# A nanobody on the nucleoid-associated protein DDW98_15975, change by change

## The two chains and the site

Our target was the nucleoid-associated protein DDW98_15975 from Gammaproteobacteria, possibly a single domain of it. Our binder was a nanobody of 119 residues.

Target sequence: MNSMAGPFDKLFEQARRLGDDMQRAAHDLANLEVTGEAGAGLIQVKLNGRREVNEVRIDPQLLRDQALLEDLLAGAMNDALRKLEKALGQKVTGMAGGFKMPGGFPGA

Starting nanobody: QVQLVESGGGLVQAGGTLKLSCAASGSISSLLSMAWYRQAPGKQRELVASITSGGRINYADSVKGRFTISKDNAENTLYLRMNSLKPEDTAVYYCKAVLLREEKLLGYWGQGTQVTVSS

Numbering runs straight along each chain, so the nanobody numbers follow no antibody scheme. Everything you will hear, structures and binding outcomes alike, was computed by models; nothing was measured.

In the starting model, the nanobody sat over a strand surface of the target and the loops beside it. From CDR1, Leu32 and Ser33 lay against the target's Leu42, and Ser33 also hydrogen-bonded to the backbone of target Ala40. From CDR2, Thr52 bonded to target Asp59, Ser53 to target Gln61, and Asn58 rested on target Gln44, while Arg56 sat near target Arg57, a residue of the same charge. From CDR3, Leu100 and Leu105 reached target Leu68 on a helix. Each trial changed the best design so far, which I'll call the baseline.

## CDR2 over the strands

Trial 1 was Ser53 to Thr, in CDR2. The change was predicted to have no effect on binding to the target, so the baseline stayed. Ser53 had hydrogen-bonded to target Gln61, and Thr53 made only slight contact there. Elsewhere, the binder's Gln44 picked up a hydrogen bond to target Arg82, which may have offset the loss.

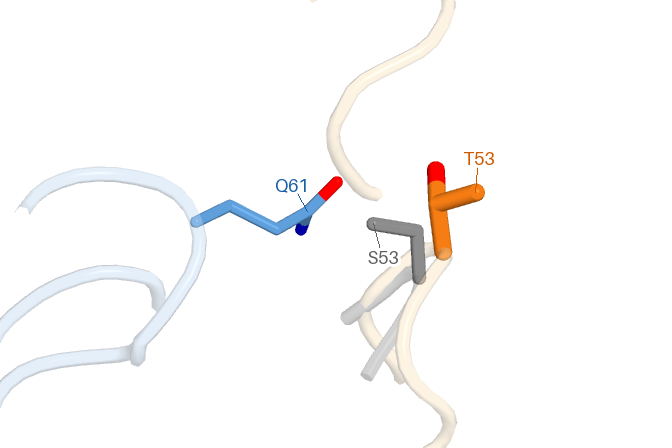
Ser53 to Thr beside target Gln61, with the old side chain in gray, the new one in orange and the target's residues in blue. In every panel, a dashed line is a polar contact in that particular model; the description keeps to bonds found in a majority of the models.

Trial 2 took Asn58 to Thr, further along CDR2. Binding to the target was assessed for this variant, and it was predicted to bind as strongly as the baseline, which was kept. Both side chains rested against target Gln44. Both are small and polar, which probably explains why the swap mattered so little.

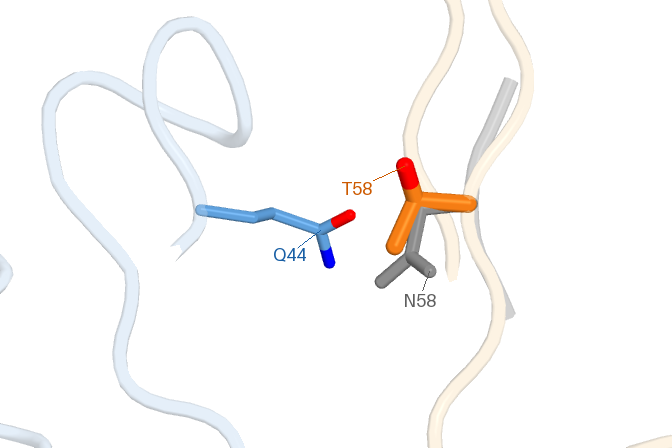
Asn58 to Thr beside target Gln44.

Trial 3 was Gly54 to Ser, at the tip of CDR2. The consequence for binding was this: predicted binding improved, and Ser54 joined the baseline. Glycine has no side chain to offer, and Gly54 had only brushed target Gln61. Ser54 hydrogen-bonded to target Asp59. As this was the only change, the gain belongs to it, and the new polar contact with an acidic residue is the likely reason.

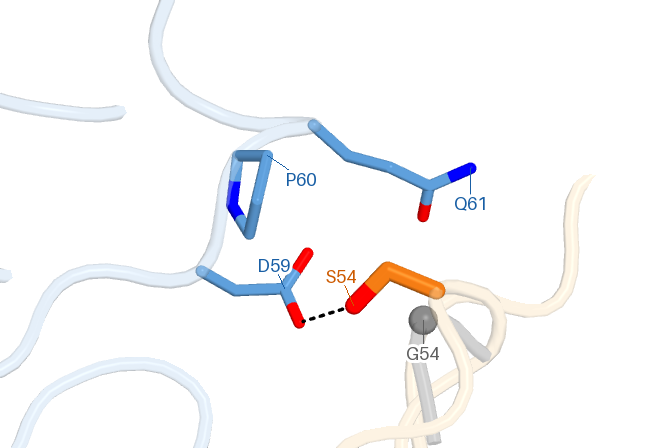
Gly54 to Ser near target Asp59, Pro60 and Gln61.

## CDR2 with its neighbors in CDR1 and CDR3

Trial 4 paired Ser53 to Tyr in CDR2 with Leu100 to His in CDR3. Together they appeared to impair predicted binding to the target, and the baseline stayed. Ser53 had bonded to target Gln61, and Leu100 had sat against target Leu68. The model could not place the variant reliably, so its contacts can't tell us which change did the harm.

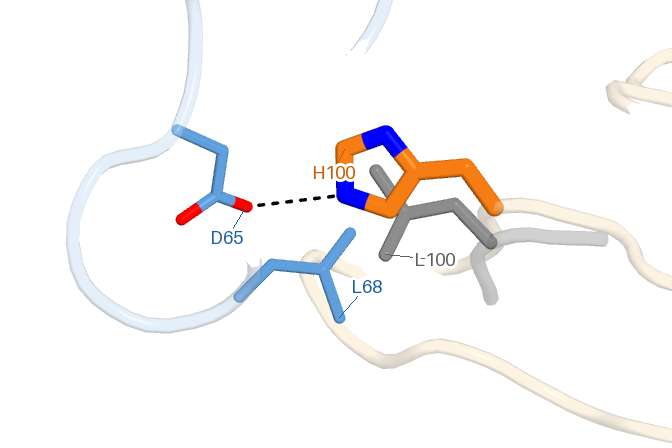
Leu100 to His near target Asp65 and Leu68.

Trial 5 paired Ser50 to Val with Ser53 to His, both in CDR2. Assessed for binding to the target, this variant was predicted to bind far less strongly than the baseline, which remained. Ser50 had lain lightly by target Ala40 and Gly41, and Ser53 had held target Gln61. Again there was no trustworthy placement. Both replacements are bulkier than serine, so crowding is possible, but the two effects can't be separated.

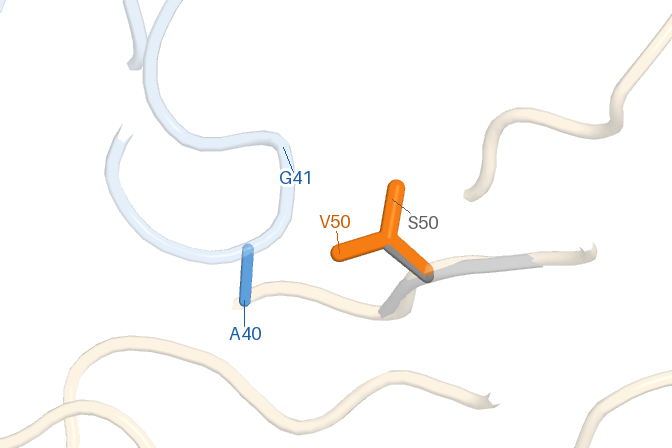
Ser50 to Val near target Ala40 and Gly41, with the variant laid onto the earlier design's pose.

Trial 6 made three changes: Ser33 to Ile in CDR1, and Thr52 to Arg and Ser54 to His in CDR2. As for the consequences, predicted binding worsened by a large margin, and the baseline held its place. Ser33 had bonded to the backbone of target Ala40, while Thr52 and Ser54 had both bonded to target Asp59. The model gave no dependable position for the replacements. All three are larger than what they replaced, which may have been hard to fit, though no single change can be blamed.

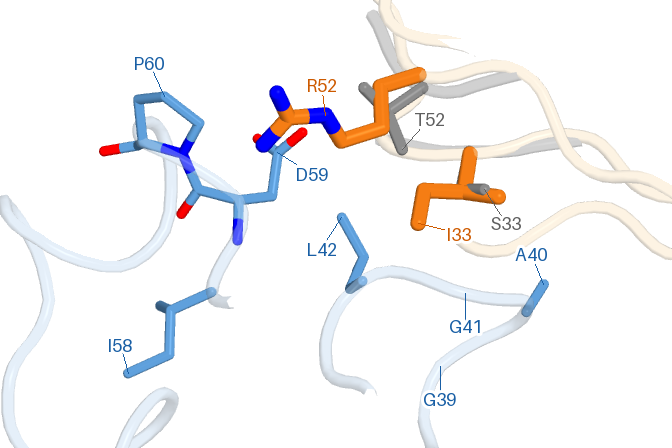
Thr52 to Arg and Ser33 to Ile among target residues including Ala40, Leu42 and Asp59, with the variant laid onto the earlier design's pose.

## CDR1 and the far end of CDR3

Trial 7 combined Leu32 to Met in CDR1 with Glu103 to His in CDR3. The pair appeared to improve predicted binding to the target, and both entered the baseline. Leu32 had touched target Leu42; Met32 kept that contact, added target Gln61, and made a hydrogen bond to Gln61 through its own backbone. Glu103 had held nothing steadily, whereas His103 bonded to target Asp65. Losing a negative charge near that aspartate probably helped, although Ser53 gave up its bond to Gln61 and the two changes came together.

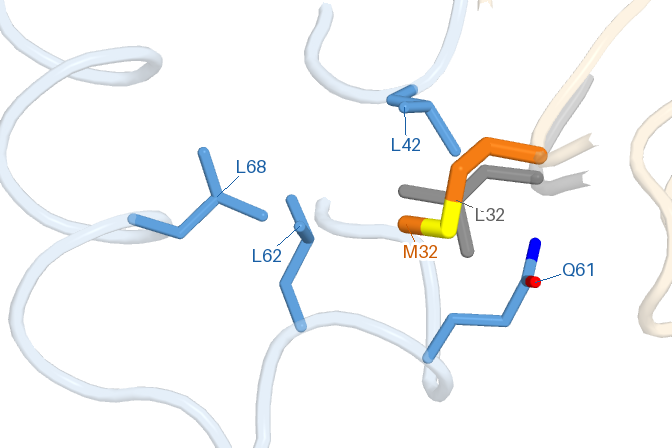
Leu32 to Met near target Leu42, Gln61, Leu62 and Leu68.

Trial 8 was Ser33 to Phe alone, in CDR1. Binding to the target was assessed once more, and the variant was predicted to bind less strongly than the baseline, so serine stayed. Ser33 had bonded to the backbone of target Ala40 and touched Leu42. Phe33 lay against target Ala67 and Leu68 instead, and the whole binder settled in a different pose. A large, nonpolar ring probably could not stand in for a small polar side chain here.

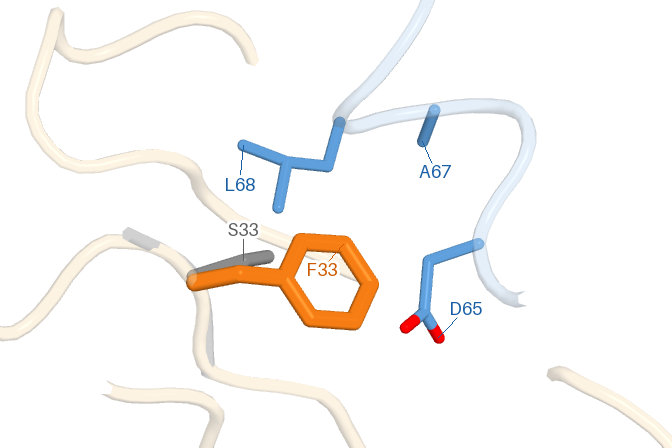
Ser33 to Phe near target Asp65, Ala67 and Leu68, with the old binder laid onto the new pose.

Trial 9 took Met32 back to Leu and changed Gly107 to Asp, near the end of CDR3. What followed for binding was a loss: predicted binding worsened, and the baseline kept Met32 and Gly107. Leu32 sat on target Leu68, giving up Leu42 and Gln61, and His103 lost its bond to target Asp65. Residue 107 had no steady contact before or after. The result fits a useful role for Met32, but Asp107 added a negative charge at the same time, so the case isn't closed.

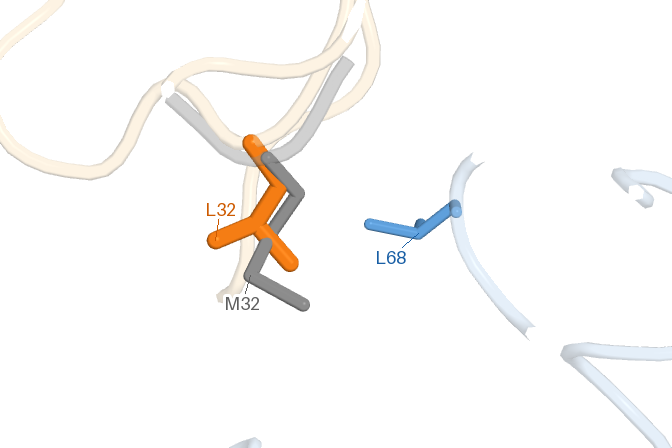
Met32 to Leu near target Leu68, with the old binder laid onto the new pose.

## CDR3 against the helix, and CDR2 again

Trial 10 combined Ser53 to Gly in CDR2 with Leu100 to Tyr in CDR3. Together they appeared to improve predicted binding to the target, and both were carried forward. Residue 53 only grazed target Gln61 either way. Leu100 had done little more at target Leu68, while Tyr100 lay against target Arg64, Asp65 and Leu68 and hydrogen-bonded to Asp65. Leu105 also gained contact with target Leu42. Tyrosine offers both an aromatic face and a polar group, which suits this mixed patch.

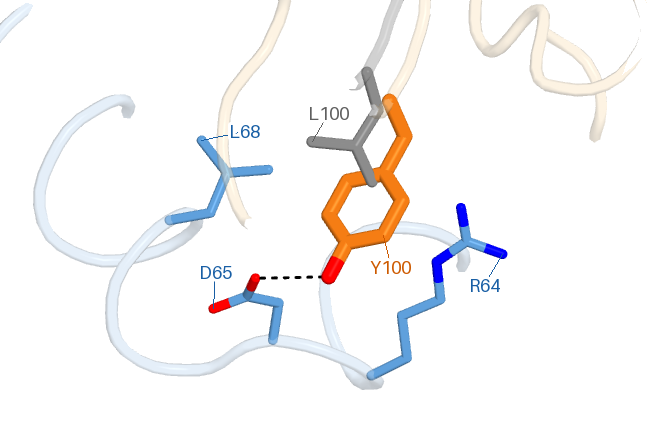
Leu100 to Tyr near target Arg64, Asp65 and Leu68.

Trial 11 changed Ser54 to Arg and Asn58 to Leu in CDR2, and Val98 to Met in CDR3. The variant's binding to the target was assessed, and it was predicted to bind far less strongly than the baseline, which stayed. Ser54 had bonded to target Asp59, Asn58 had rested on Gln44, and Val98 had sat by Gly39 and Ala40. The binder moved to a different pose, with Arg54 against target Asp71, Leu58 against Gln66 and Ala67, and Met98 just reaching Asp65. The original contacts were gone, but which change drove the shift is unknown.

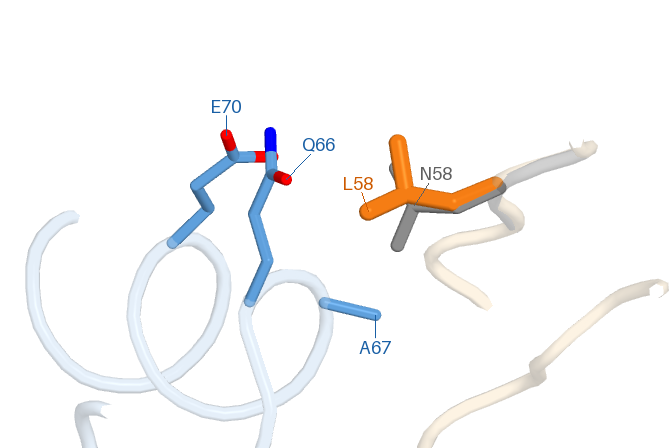
Asn58 to Leu near target Gln66, Ala67 and Glu70, with the old binder laid onto the new pose.

Trial 12 paired Ser50 to Leu in CDR2 with Tyr100 to Asn in CDR3. The consequence was severe: predicted binding worsened greatly, and the baseline was unchanged. Ser50 had lain lightly by target Ala40 and Gly41, and Tyr100 had covered Arg64, Asp65 and Leu68. No reliable placement emerged. Asparagine lacks tyrosine's ring, a plausible part of the loss, but Leu50 changed too.

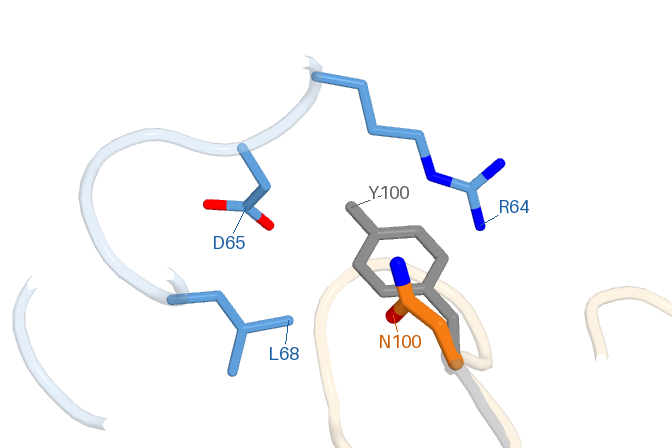
Tyr100 to Asn near target Arg64, Asp65 and Leu68, with the variant laid onto the earlier design's pose.

Trial 13 put Gly53 back to Ser, on its own. It appeared to have no effect on predicted binding to the target, and the baseline kept glycine. Both residues only skimmed target Gln61. This also sheds light on trial 10: if residue 53 hardly mattered, Tyr100 was probably the source of that gain.

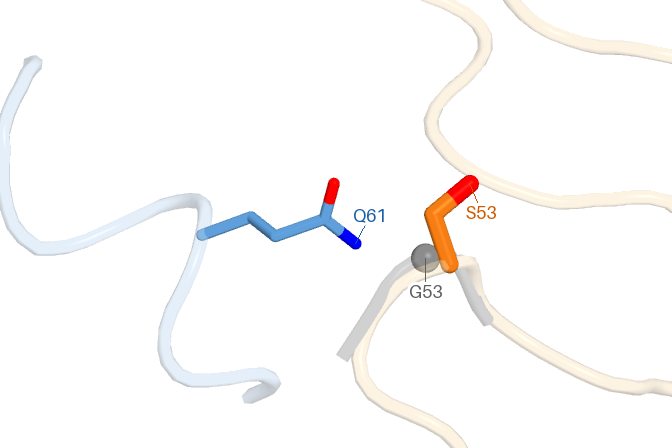
Gly53 to Ser near target Gln61.

## The CDR2 arm and the core beneath it

Trial 14 joined Arg56 to Met in CDR2 with Tyr100 to Leu and Glu102 to Arg in CDR3. On binding to the target, the variant was predicted to do less well than the baseline, which stayed. Met56 gained target Leu42 and still lay along Arg57 and Ile58. Leu100, however, just met Leu68 and lost the bond to Asp65, and residue 102 had no steady contact in either form. The loss of tyrosine's contacts is the likeliest explanation, though the changes were not separated.

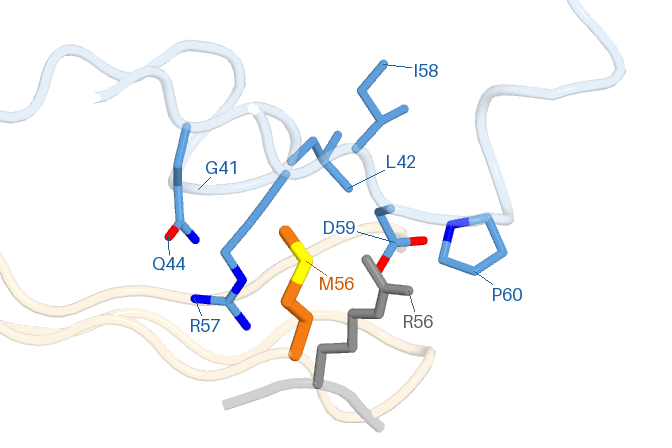
Arg56 to Met near target residues including Leu42, Gln44, Arg57 and Asp59.

Trial 15 changed Ser33 to Val in CDR1, Arg56 to Phe in CDR2 and Leu105 to Arg in CDR3. For binding, the prediction was a steep decline, and the baseline stood. Val33 lost the bond to the backbone of target Ala40. Phe56 lay along target Arg57 to Pro60. Leu105 had nestled among target Leu42, Leu68 and Leu72, and Arg105 had only weak contact with Gly39 and Leu72. Contacts from the binder's Ala35 and Tyr37 vanished as well. A charged side chain among leucines is a likely problem, but the changes came as a set.

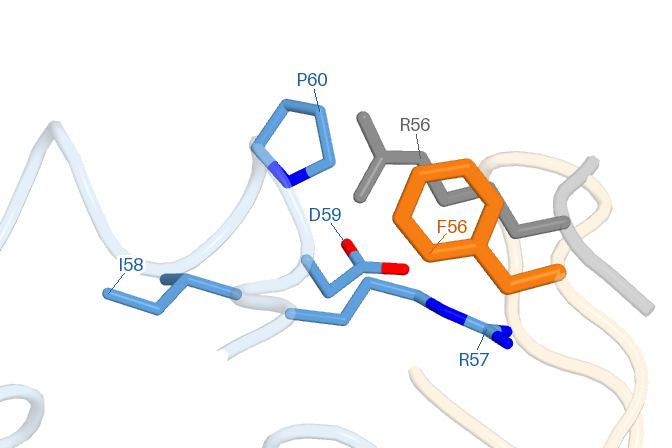
Arg56 to Phe near target Arg57, Ile58, Asp59 and Pro60.

Trial 16 made three changes in CDR2: Gly53 to Thr, Arg56 to Met and Asn58 to Tyr. The set appeared to improve predicted binding to the target and became the baseline. Thr53 bonded to target Gln61. Met56 spread over Leu42, Gln44, Arg57, Ile58 and Asp59, where Arg56 had faced a like charge. Tyr58 covered Thr35, Glu37 and Gln44 and bonded to target Lys83. Ser50 and Ile57 also gained hydrogen bonds, while Ser33 and Ala35 lost some contact. The broader coverage probably helped, but the credit is shared.

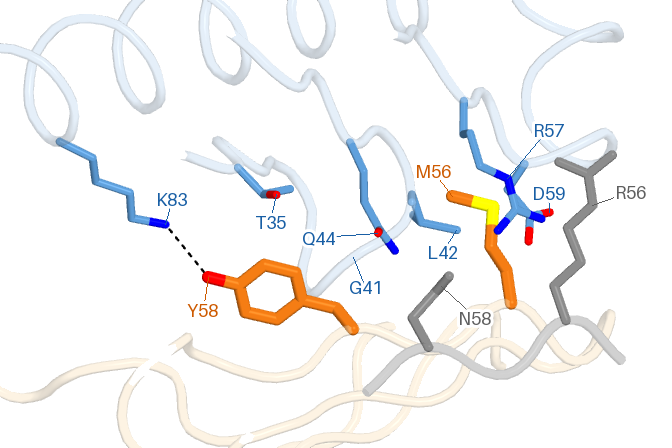
Arg56 to Met and Asn58 to Tyr near target residues including Thr35, Leu42, Gln44 and Lys83.

Trial 17 paired Ala35 to Met in CDR1 with Tyr58 to His in CDR2. The last assessment of binding to the target had this variant predicted to bind far less strongly than the baseline. Met35 pressed on target Ala40, and Ser50 lost its bond to that residue's backbone. His58 kept only Thr35, giving up Glu37, Gln44 and Lys83. Histidine's smaller reach may have contributed, but so may the bulk of Met35.

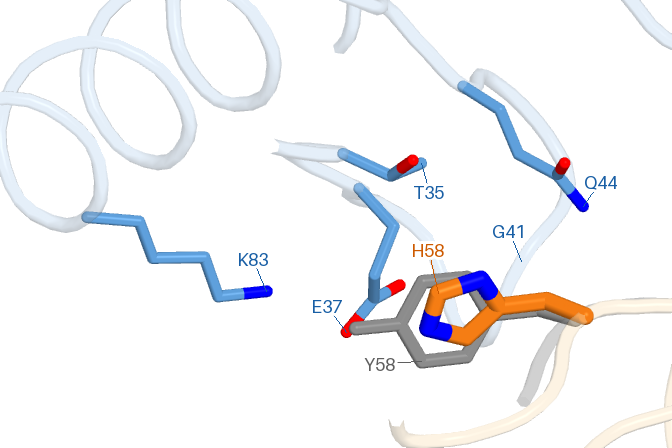
Tyr58 to His near target Thr35, Glu37, Gln44 and Lys83.

## What this target wants from a binder

The best design overall was therefore the one from trial 16, predicted to bind far better than the start.

Final nanobody: QVQLVESGGGLVQAGGTLKLSCAASGSISSLMSMAWYRQAPGKQRELVASITTSGMIYYADSVKGRFTISKDNAENTLYLRMNSLKPEDTAVYYCKAVLYREHKLLGYWGQGTQVTVSS

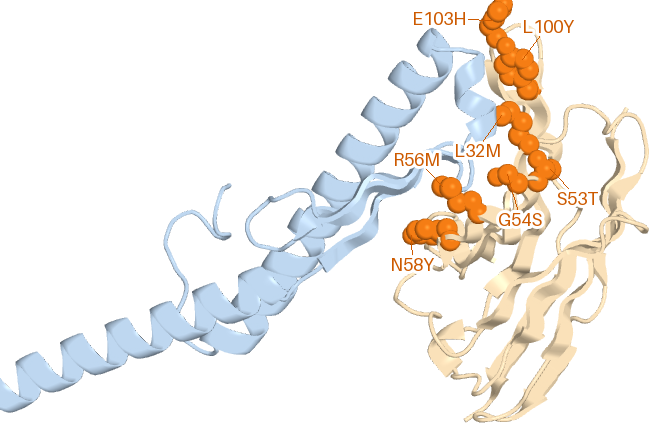
The whole final complex, with the target in pale blue, the binder in pale orange and the side chains that differ from the start as orange spheres.

The predictions favor a CDR2 that is small and polar at its tip and broader along its arm. Ser54, bonded to target Asp59, has the clearest support, since it was tested alone. Thr52 shares that aspartate, and Ser50 bonds to the backbone of target Ala40; larger replacements at 50, 52 and 54 appeared only in losing combinations. Position 53 tolerated Ser, Thr or Gly. At 58, Asn and Thr were equivalent, and Tyr came with a gain, reaching target Lys83. Met56 suited the stretch from Leu42 to Asp59 in the final design, but its own share is unproven.

In CDR1, position 33 favors serine: phenylalanine lowered predicted binding by itself, and isoleucine and valine failed in company. Met32 looks helpful beside target Leu42 and Gln61, with some doubt remaining.

In CDR3, the predictions favor an aromatic residue with a polar group at 100, where Tyr100 meets target Asp65 and Leu68, and a nonpolar Leu105 among target Leu42, Leu68 and Leu72. His103 bonds to Asp65, though it was never tested alone.

What to avoid, on this evidence, is bulk at 33 and probably at 50, charge at 105, and the loss of tyrosine at 100. Several of these warnings rest on combined changes, so single changes at those positions would be the natural next test.